A binder for this site on Photobacterium thymidylate kinase faces a mixed surface, where arginines and acidic side chains lie among aliphatic and aromatic groups. Covering the nonpolar groups also strips water from nearby charges, which then need suitable partners. The structures and effects described here come from a structural model and are plausible predictions that no experiment has verified.

Target sequence: MVLSECRQLMSQHSFVEARLVHDFLSAGWSIHFIDYEGNDVPLTDTYGIPCSFDSLKQAEDQVNQVGECPVRIDSLFRFAER

Starting antibody Fv: VH: EVQLQESGAELMKPGASVKISCKATGYILALYYMEWIKQRPGHSLEWIGEIFPEFDVIYYNEKVKGKVTFTADASSNTAYMQLSSLTSEDSAVYYCARLDLYIDYWGQGTTLTVSS VL: DIELTQSPATLSVTPGDSVSLSCRASQSVGRRLHWYQQKSHESPRLLIKYANRLMSGIPSRFSGSGSGTDFTLSINSVETEDFGVYFCQQEWKKPLTFGGGTKLDIK

The two are predicted to dock like this:
């Protein structure tokens, strides 16, 4: 989902937490919002490609621009294997 | 099946240090948050803190800063909590617990008794 | 730190009674409030996640309600196996915190 859609869902209290997912291959961080049903909602550009951030701090700052929710770390290896 | 097996009960003297282990089976420990929780007799549960072992990301409750150290060993799939400078206030049951969106699995607890 | 205040501290009931246990947070925790049961000499058991989502295997006589600061655990027709201590826990902000507990005793 693009940023504006994520902000709308956040304002409706739809998300349990934001997960900052590390990809060792790209050395970047992506943002995945998890809803109360356990659905994964990645933050993407308008083409549906997950946004990538160079640092944990940058990813955290981006979550704060969406809204207030708990933030936790995850790994792409665990996330891809679920 | 996910299981968390903690080390056995400890009887310690004031001023000593102790290291409690939490061995995980059924999942890769390094890829999940591990919570540590204290329960003194007749008291509620107190959150000590957490570790995400893959990135060595650690959060300690401010109340235990300088008392507690978290470590983990990926090769043995085991998390550790070390308590230093023990006092009678440290006498409690200590739980390790896995967190994934919420705490989903608990260890059986380790009873620590500190007596002079 | 977010304080969770549980009331009453002790509740004495006869099997078959219906009860409500209160948990109040010092600031909003949204729906990130969980309920646990702990029996003597056991690890806590998660009953309800996210204020009102019943965990698999937990009897339907348990239910939860509330959001923000005021939360309730209800047990319709208490059974003998339900006696023990009940804790609420918030997961909105670190440090994670637990309520003081409500002891459910047989009358």
């Amino acid at each position: 989902m693009v940023l504006s859609e994520c902000r709308q869902l956040m304002s409706q209290h739809s998300f349990v937490e934001a997960r900052l997912v590390h990809d060792f291959l790209s050395a970047g961080w992506s943002i995945h919002f998890i809803d109360y049903e356990g659905n994964d909602v990645p933050l993407t550009d308008t083409y549906g490609i997950p946004c990538s951030f160079d640092s944990l701090k940058q990813a955290e700052d981006q979550v704060n621009q969406v809204g207030e929710c708990p933030v936790r770390i995850d790994s792409l290896f665990r996330f891809a294997e679920r | 099946e996910v299981q968390l097996q903690e080390s056995g009960a400890e009887l310690m003297k004031p001023g000593a240090s102790v290291k409690i282990s939490c061995k995980a089976t059924g999942y890769i420990l390094a890829l999940y948050y591990m919570e540590w929780i204290k329960q003194r007799p007749g008291h509620s549960l107190e959150w000590i803190g957490e570790i995400f072992p893959e990135f060595d990301v650690i959060y300690y409750n401010e109340k235990v800063k300088g008392k507690v150290t978290f470590t983990a060993d990926a090769s043995s799939n085991t998390a550790y909590m070390q308590l230093s400078s023990l006092t009678s206030e440290d006498s409690a049951v200590y739980y390790c617990a896995r967190l994934d969106l919420y705490i989903d699995y608990w260890g059986q607890g380790t009873t620590l008794t500190v007596s002079s | 730190d977010i304080e969770l205040t549980q009331s009453p501290a002790t509740l004495s009931v006869t099997p078959g009674d219906s009860v409500s246990l209160s948990c109040r947070a010092s600031q909003s925790v949204g729906r990130r409030l969980h309920w646990y049961q702990q029996k003597s000499h056991e690890s806590p058991r998660l009953l309800i996640k996210y204020a009102n989502r019943l965990m698999s295997g937990i009897p339907s006589r348990f239910s939860g309600s509330g959001s923000g600061t005021d939360f309730t655990l209800s047990i319709n027709s208490v059974e003998t196996e339900d006696f023990g201590v009940y804790f609420c826990q918030q997961e909105w902000k670190k440090p994670l915190t637990f309520g003081g507990g409500t002891k459910l005793d047989i009358k």

HC and LC mark residues of the binder's heavy and light chains, numbered sequentially along each chain. Each variant is built on and compared with the incumbent, the best design so far, which is initially the starting Fv.

## Variant 1: HC position 33

Substituting Y to D at HC position 33, in CDR-H1, makes the design far less likely to bind, by the model. HC Y33 lies against target R72 and I73 and hydrogen bonds to the I73 backbone. The variant has no reliable docking geometry. Aspartate could complement an arginine, but it probably lacks the reach and surface to replace the ring.

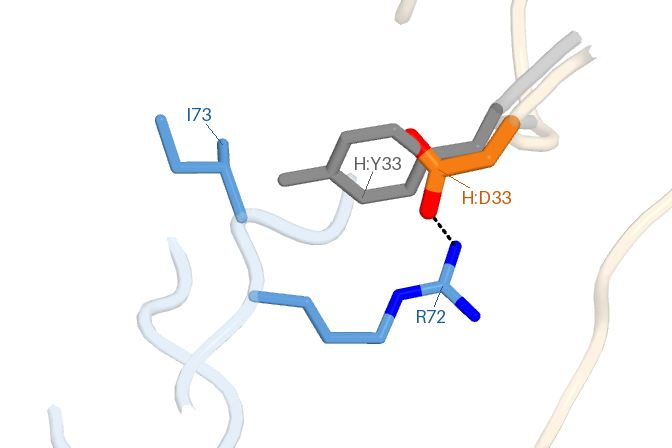
Y to D at HC position 33 near target R72 and I73, with the old side chain gray, the new one orange and target residues blue. In every panel, a dashed line is a polar contact in that particular model; only those that persist from model to model count as bonds in the text.

## Variant 2: HC positions 33 and 101

This variant combines Y to F at HC position 33 with L to F at HC position 101, in CDR-H3, and it underperforms severely in silico. The model cannot place it with confidence. Phenylalanine at 33 lacks the hydroxyl that presumably bonds to target I73, while a ring at 101 may crowd the space leucine fills against target E17, R19 and I34. Either could be responsible.

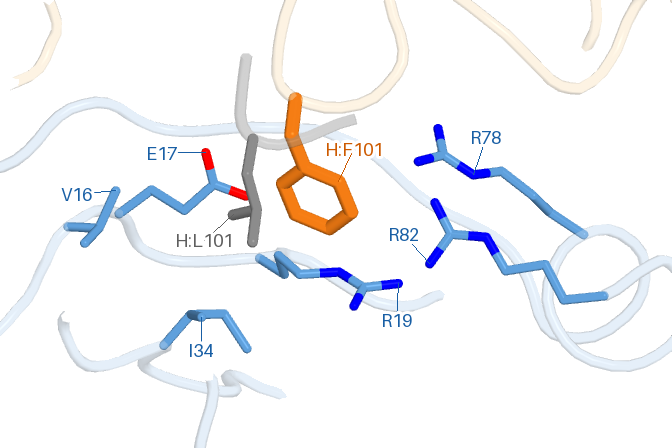
L to F at HC position 101, with target V16, E17, R19, I34, R78 and R82.

## Variant 3: HC position 100

With D to Y at HC position 100, in CDR-H3, predicted affinity is essentially unchanged. Aspartate forms salt bridges with target R19 and R78. Tyrosine instead rests against both and hydrogen bonds to target D74 and R78, while its backbone bonds to R19. Elsewhere, HC I28 and Y32 gain contact with target E81, and HC E54 and F55 lose target F24. The exchanges appear to balance, and the incumbent stays.

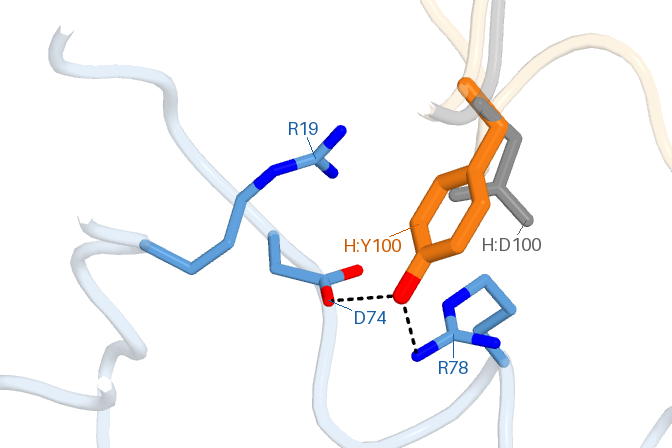
D to Y at HC position 100, with target R19, D74 and R78.

## Variant 4: HC position 50

The calculation strongly disfavors E to K at HC position 50, in CDR-H2. Glutamate forms a salt bridge with target R72, and the lysine variant yields no dependable complex. Replacing the arginine's counterion with another positive charge probably turns attraction into repulsion.

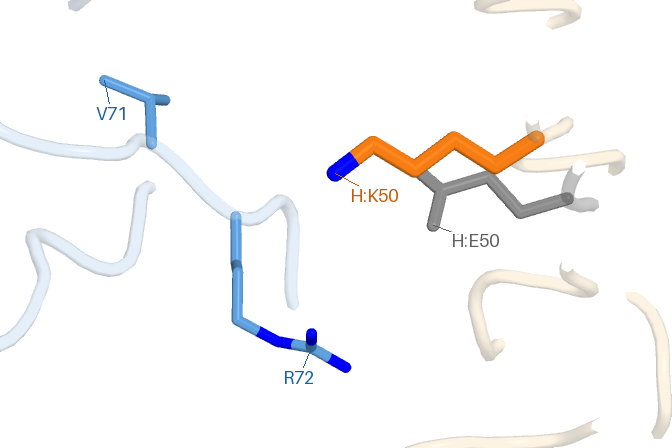
E to K at HC position 50, with target V71 and R72.

## Variant 5: HC position 52

Changing F to W at HC position 52, in CDR-H2, is predicted to destabilize the complex greatly. The phenyl ring fits against target I73 and D74, whereas the tryptophan variant has no convincing bound arrangement. The larger indole may not fit this space.

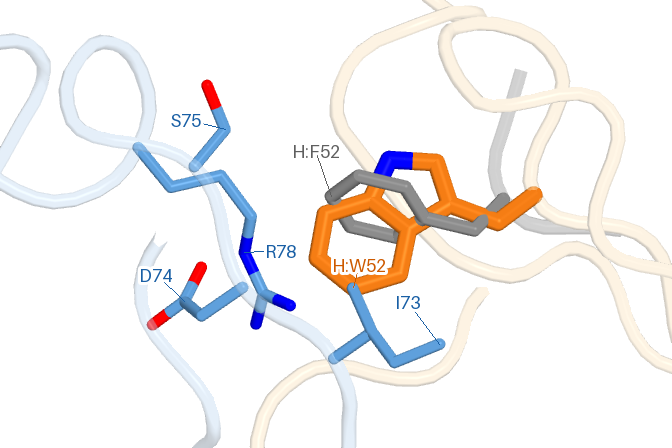
F to W at HC position 52, with target I73, D74, S75 and R78.

## Variant 6: HC position 99

L to M at HC position 99, in CDR-H3, performs about as well as the incumbent in silico. Both side chains contact target R72, suggesting that either nonpolar shape serves. LC R32 loses its salt bridge with target E17 but also its unfavorable proximity to R72. Leucine is retained.

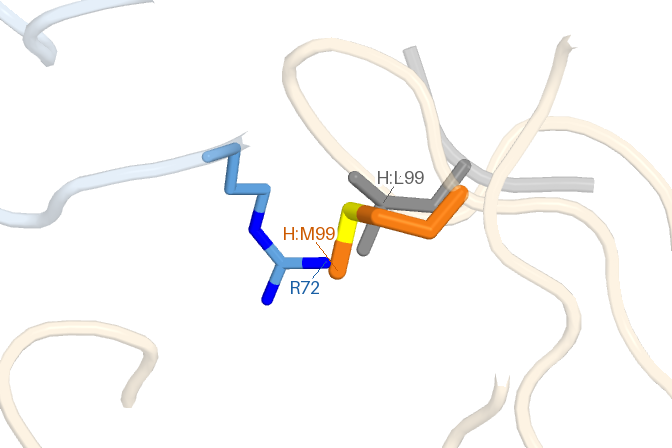
L to M at HC position 99, with target R72.

## Variant 7: HC positions 55 and 100

Pairing F to I at HC position 55, in CDR-H2, with D to V at HC position 100 leaves the design about as likely to bind, by the model. HC F55 covers target H22, F24, W29 and I73, while isoleucine only grazes I73. Valine gives up the salt bridges to target R19 and R78 and makes a backbone hydrogen bond to R19. The contacts do not explain why these losses cost so little. Neither substitution is kept.

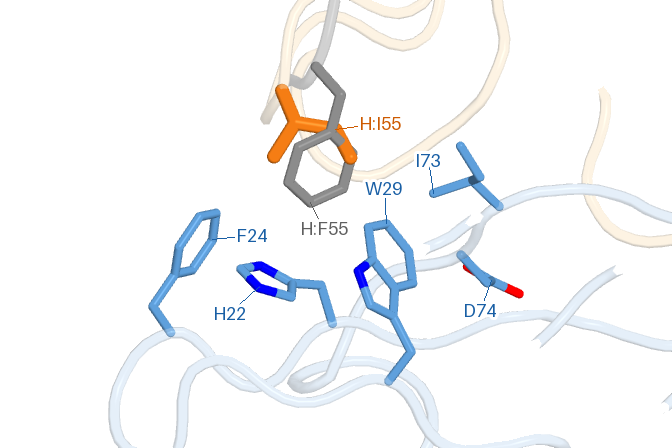
F to I at HC position 55, with target H22, F24, W29, I73 and D74.

## Variant 8: LC position 91

Predicted affinity rises with E to G at LC position 91, in CDR-L3, and this variant becomes the incumbent. Glutamate forms a salt bridge with target R72, whereas glycine merely brushes target P70. HC E54 also loses contact with target F24. The contacts alone do not account for the gain. Since HC E50 already pairs with R72, burying another carboxylate may cost more than it returns.

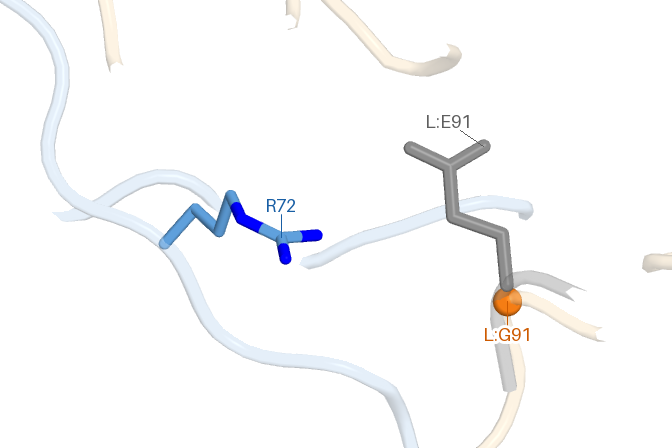
E to G at LC position 91, with target R72.

## Variant 9: HC positions 31 and 52

The calculation is indifferent to L to I at HC position 31, in CDR-H1, combined with F to Y at HC position 52. Isoleucine preserves the contacts leucine makes in the incumbent, with target S75, F77 and R78, and adds a backbone hydrogen bond to R78. Tyrosine keeps target I73 but loses D74. A single ring at 52 thus seems acceptable, though neither substitution is carried forward.

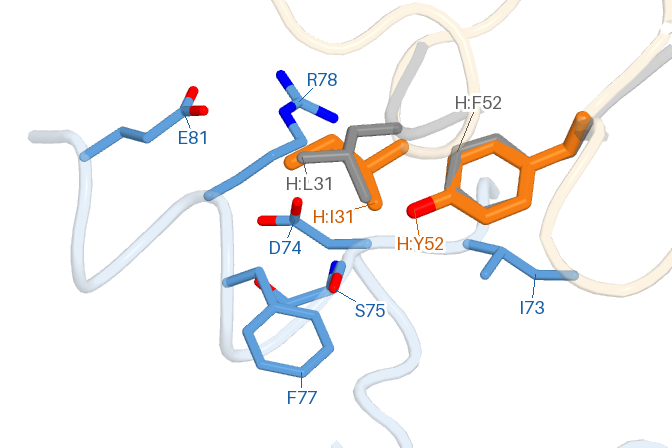
L to I at HC position 31 and F to Y at HC position 52, with target I73, D74, S75, F77, R78 and E81.

## Variant 10: HC positions 32 and 35

Together, Y to S at HC position 32 and E to R at HC position 35, both in CDR-H1, make predicted affinity fall steeply. In the incumbent, HC Y32 leans on target R78 and HC E35 lies at the edge of target R72. No trustworthy placement emerges for the variant. Repulsion between the new arginine and R72 is plausible, but the lost ring may contribute.

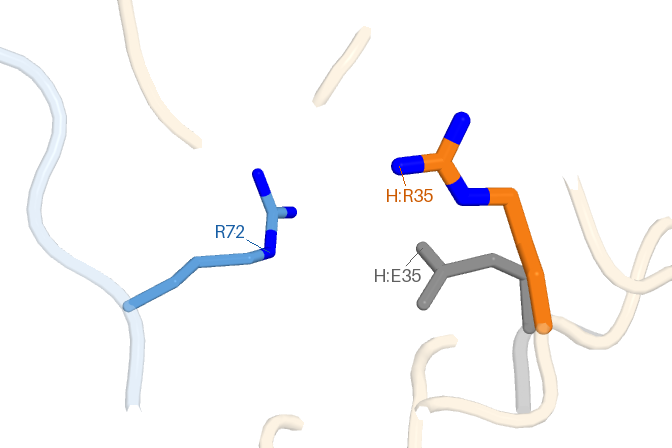
E to R at HC position 35 beside target R72, with the variant superimposed on the earlier design's pose.

## Variant 11: LC position 53

R to S at LC position 53, in CDR-L2, has no clear effect on the modelled stability of the complex. Arginine contacts target Y36 and hydrogen bonds to its backbone, while serine makes no lasting contact. These interactions apparently contribute little, and the incumbent stands.

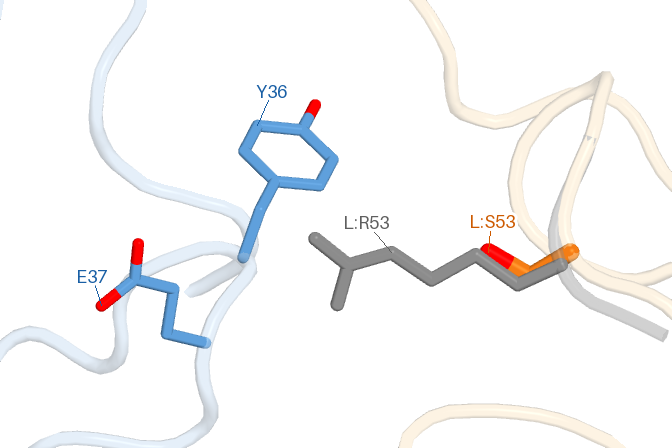
R to S at LC position 53, with target Y36 and E37.

## Variant 12: HC positions 33 and 50

A variant carrying Y to M at HC position 33 and E to D at HC position 50 is far less likely to bind, by the model. Its docking is unresolved. Methionine lacks tyrosine's ring and hydroxyl for engaging target R72 and I73, and aspartate keeps the charge but may fall short of R72. Their effects cannot be separated.

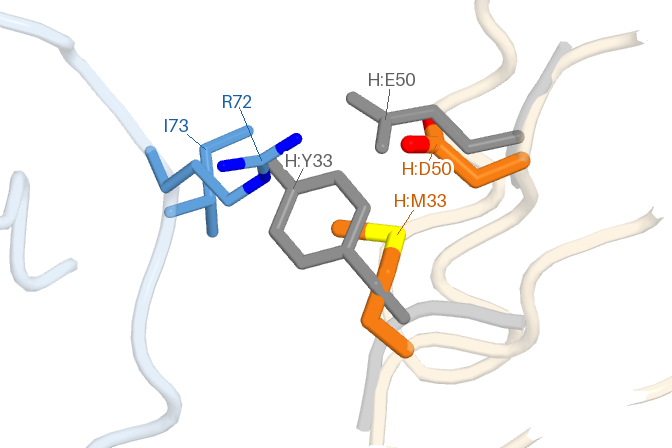
Y to M at HC position 33 and E to D at HC position 50 near target R72 and I73, with the variant superimposed on the earlier design's pose.

## Variant 13: HC positions 32 and 101

The combination of Y to S at HC position 32 and L to K at HC position 101 underperforms in silico. Serine scarcely reaches target R78. Lysine trades leucine's close fit against target E17 and R19 for glancing contacts with these residues, I34 and G38. HC L31 and E54 also lose target S75, although the HC D100 backbone gains a hydrogen bond to R19. Looser packing probably explains the decline. This complex still forms with serine at 32, which hints that the arginine at 35 is the greater problem in variant 10.

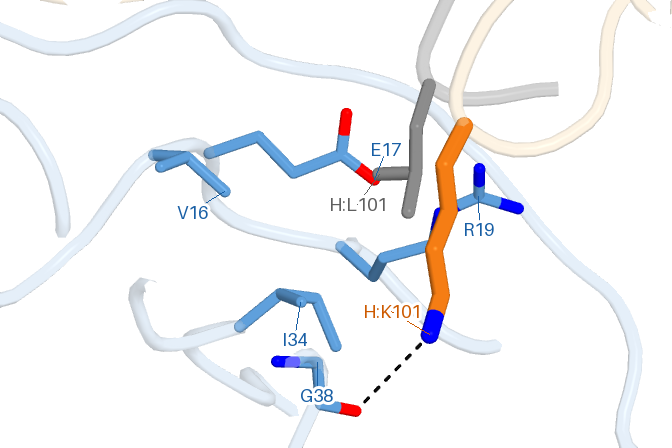
L to K at HC position 101, with target V16, E17, R19, I34 and G38.

## Variant 14: HC position 50

E to Q at HC position 50 is heavily disfavored by the calculation, and no credible complex results. Glutamine is close to glutamate in size and can hydrogen bond, but it cannot form the salt bridge with target R72. Together with the lysine result, this suggests that the negative charge itself matters.

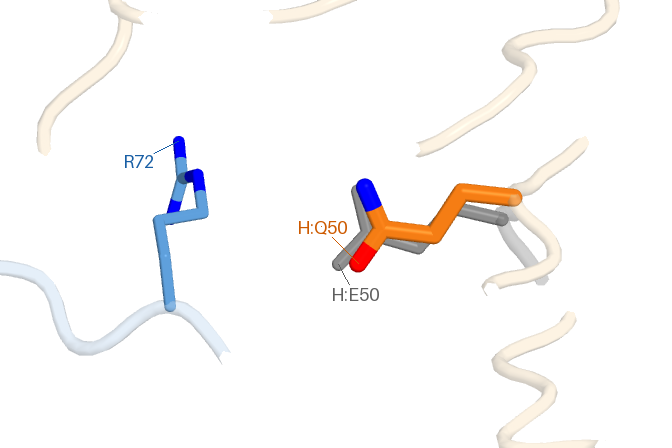
E to Q at HC position 50, with target R72.

## Variant 15: LC position 30

G to V at LC position 30, in CDR-L1, is predicted to stabilize the complex and joins LC G91 in the new incumbent. Glycine has no persistent contact with the target, whereas valine settles against target H13. HC F52 also gains contact with target S75. The branched side chain probably helps by covering previously unused surface.

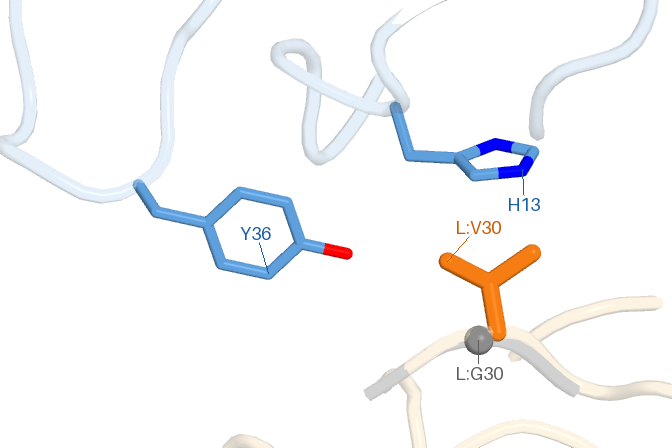
G to V at LC position 30, with target H13 and Y36.

## Variant 16: HC positions 30 and 54

With A to T at HC position 30, in CDR-H1, and E to F at HC position 54, in CDR-H2, the design outperforms the incumbent in silico and replaces it. Neither residue at 30 engages the target consistently. At 54, a hydrogen bond to target S75 gives way to a ring nestled against target F24, S75 and F77. The HC D100 backbone gains a hydrogen bond to target R19, and HC L31 loses S75. Aromatic packing is the likelier source of the gain, but neither substitution is tested alone.

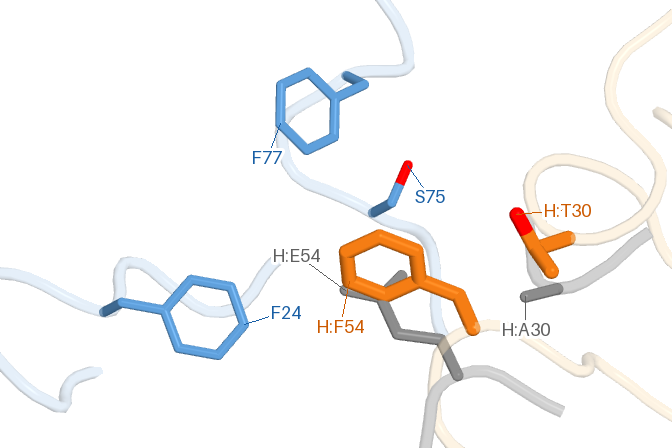
E to F at HC position 54 and A to T at HC position 30, with target F24, S75 and F77.

## The resulting design

The best design overall is variant 16: VH: EVQLQESGAELMKPGASVKISCKATGYILTLYYMEWIKQRPGHSLEWIGEIFPFFDVIYYNEKVKGKVTFTADASSNTAYMQLSSLTSEDSAVYYCARLDLYIDYWGQGTTLTVSS VL: DIELTQSPATLSVTPGDSVSLSCRASQSVVRRLHWYQQKSHESPRLLIKYANRLMSGIPSRFSGSGSGTDFTLSINSVETEDFGVYFCQQGWKKPLTFGGGTKLDIK

It carries HC T30, HC F54, LC V30 and LC G91. Its interface is modelled with confidence, and it is far more likely to bind than the starting Fv, by the model.

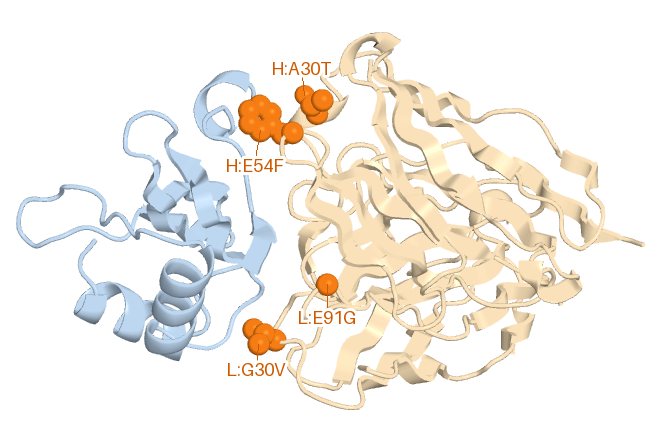
The whole final complex, with the target pale blue, the binder pale orange and side chains that differ from the start as orange spheres.

## What the target asks of a binder

The predictions favor an interface centered on target R72 and I73, with glutamate at HC 50 supplying the countercharge, tyrosine at HC 33 providing a ring and hydrogen bond, and a single aromatic ring at HC 52. Around this core they favor a small residue at LC 91, valine at LC 30 against target H13, and phenylalanine at HC 54 against target F24 and F77, the last assessed only alongside HC T30. Tyrosine at HC 32 and leucine at HC 101 appear worth keeping, although the evidence comes from paired substitutions. HC 99, HC 100 and LC 53 tolerate the replacements tried.

The calculations argue against neutralizing or reversing the charge at HC 50, replacing HC Y33, placing tryptophan at HC 52 and, less certainly, adding a positive charge at HC 35. They do not reward every salt bridge: the one from HC E50 appears essential, those from HC D100 are replaceable, and the design is predicted to do better without LC E91.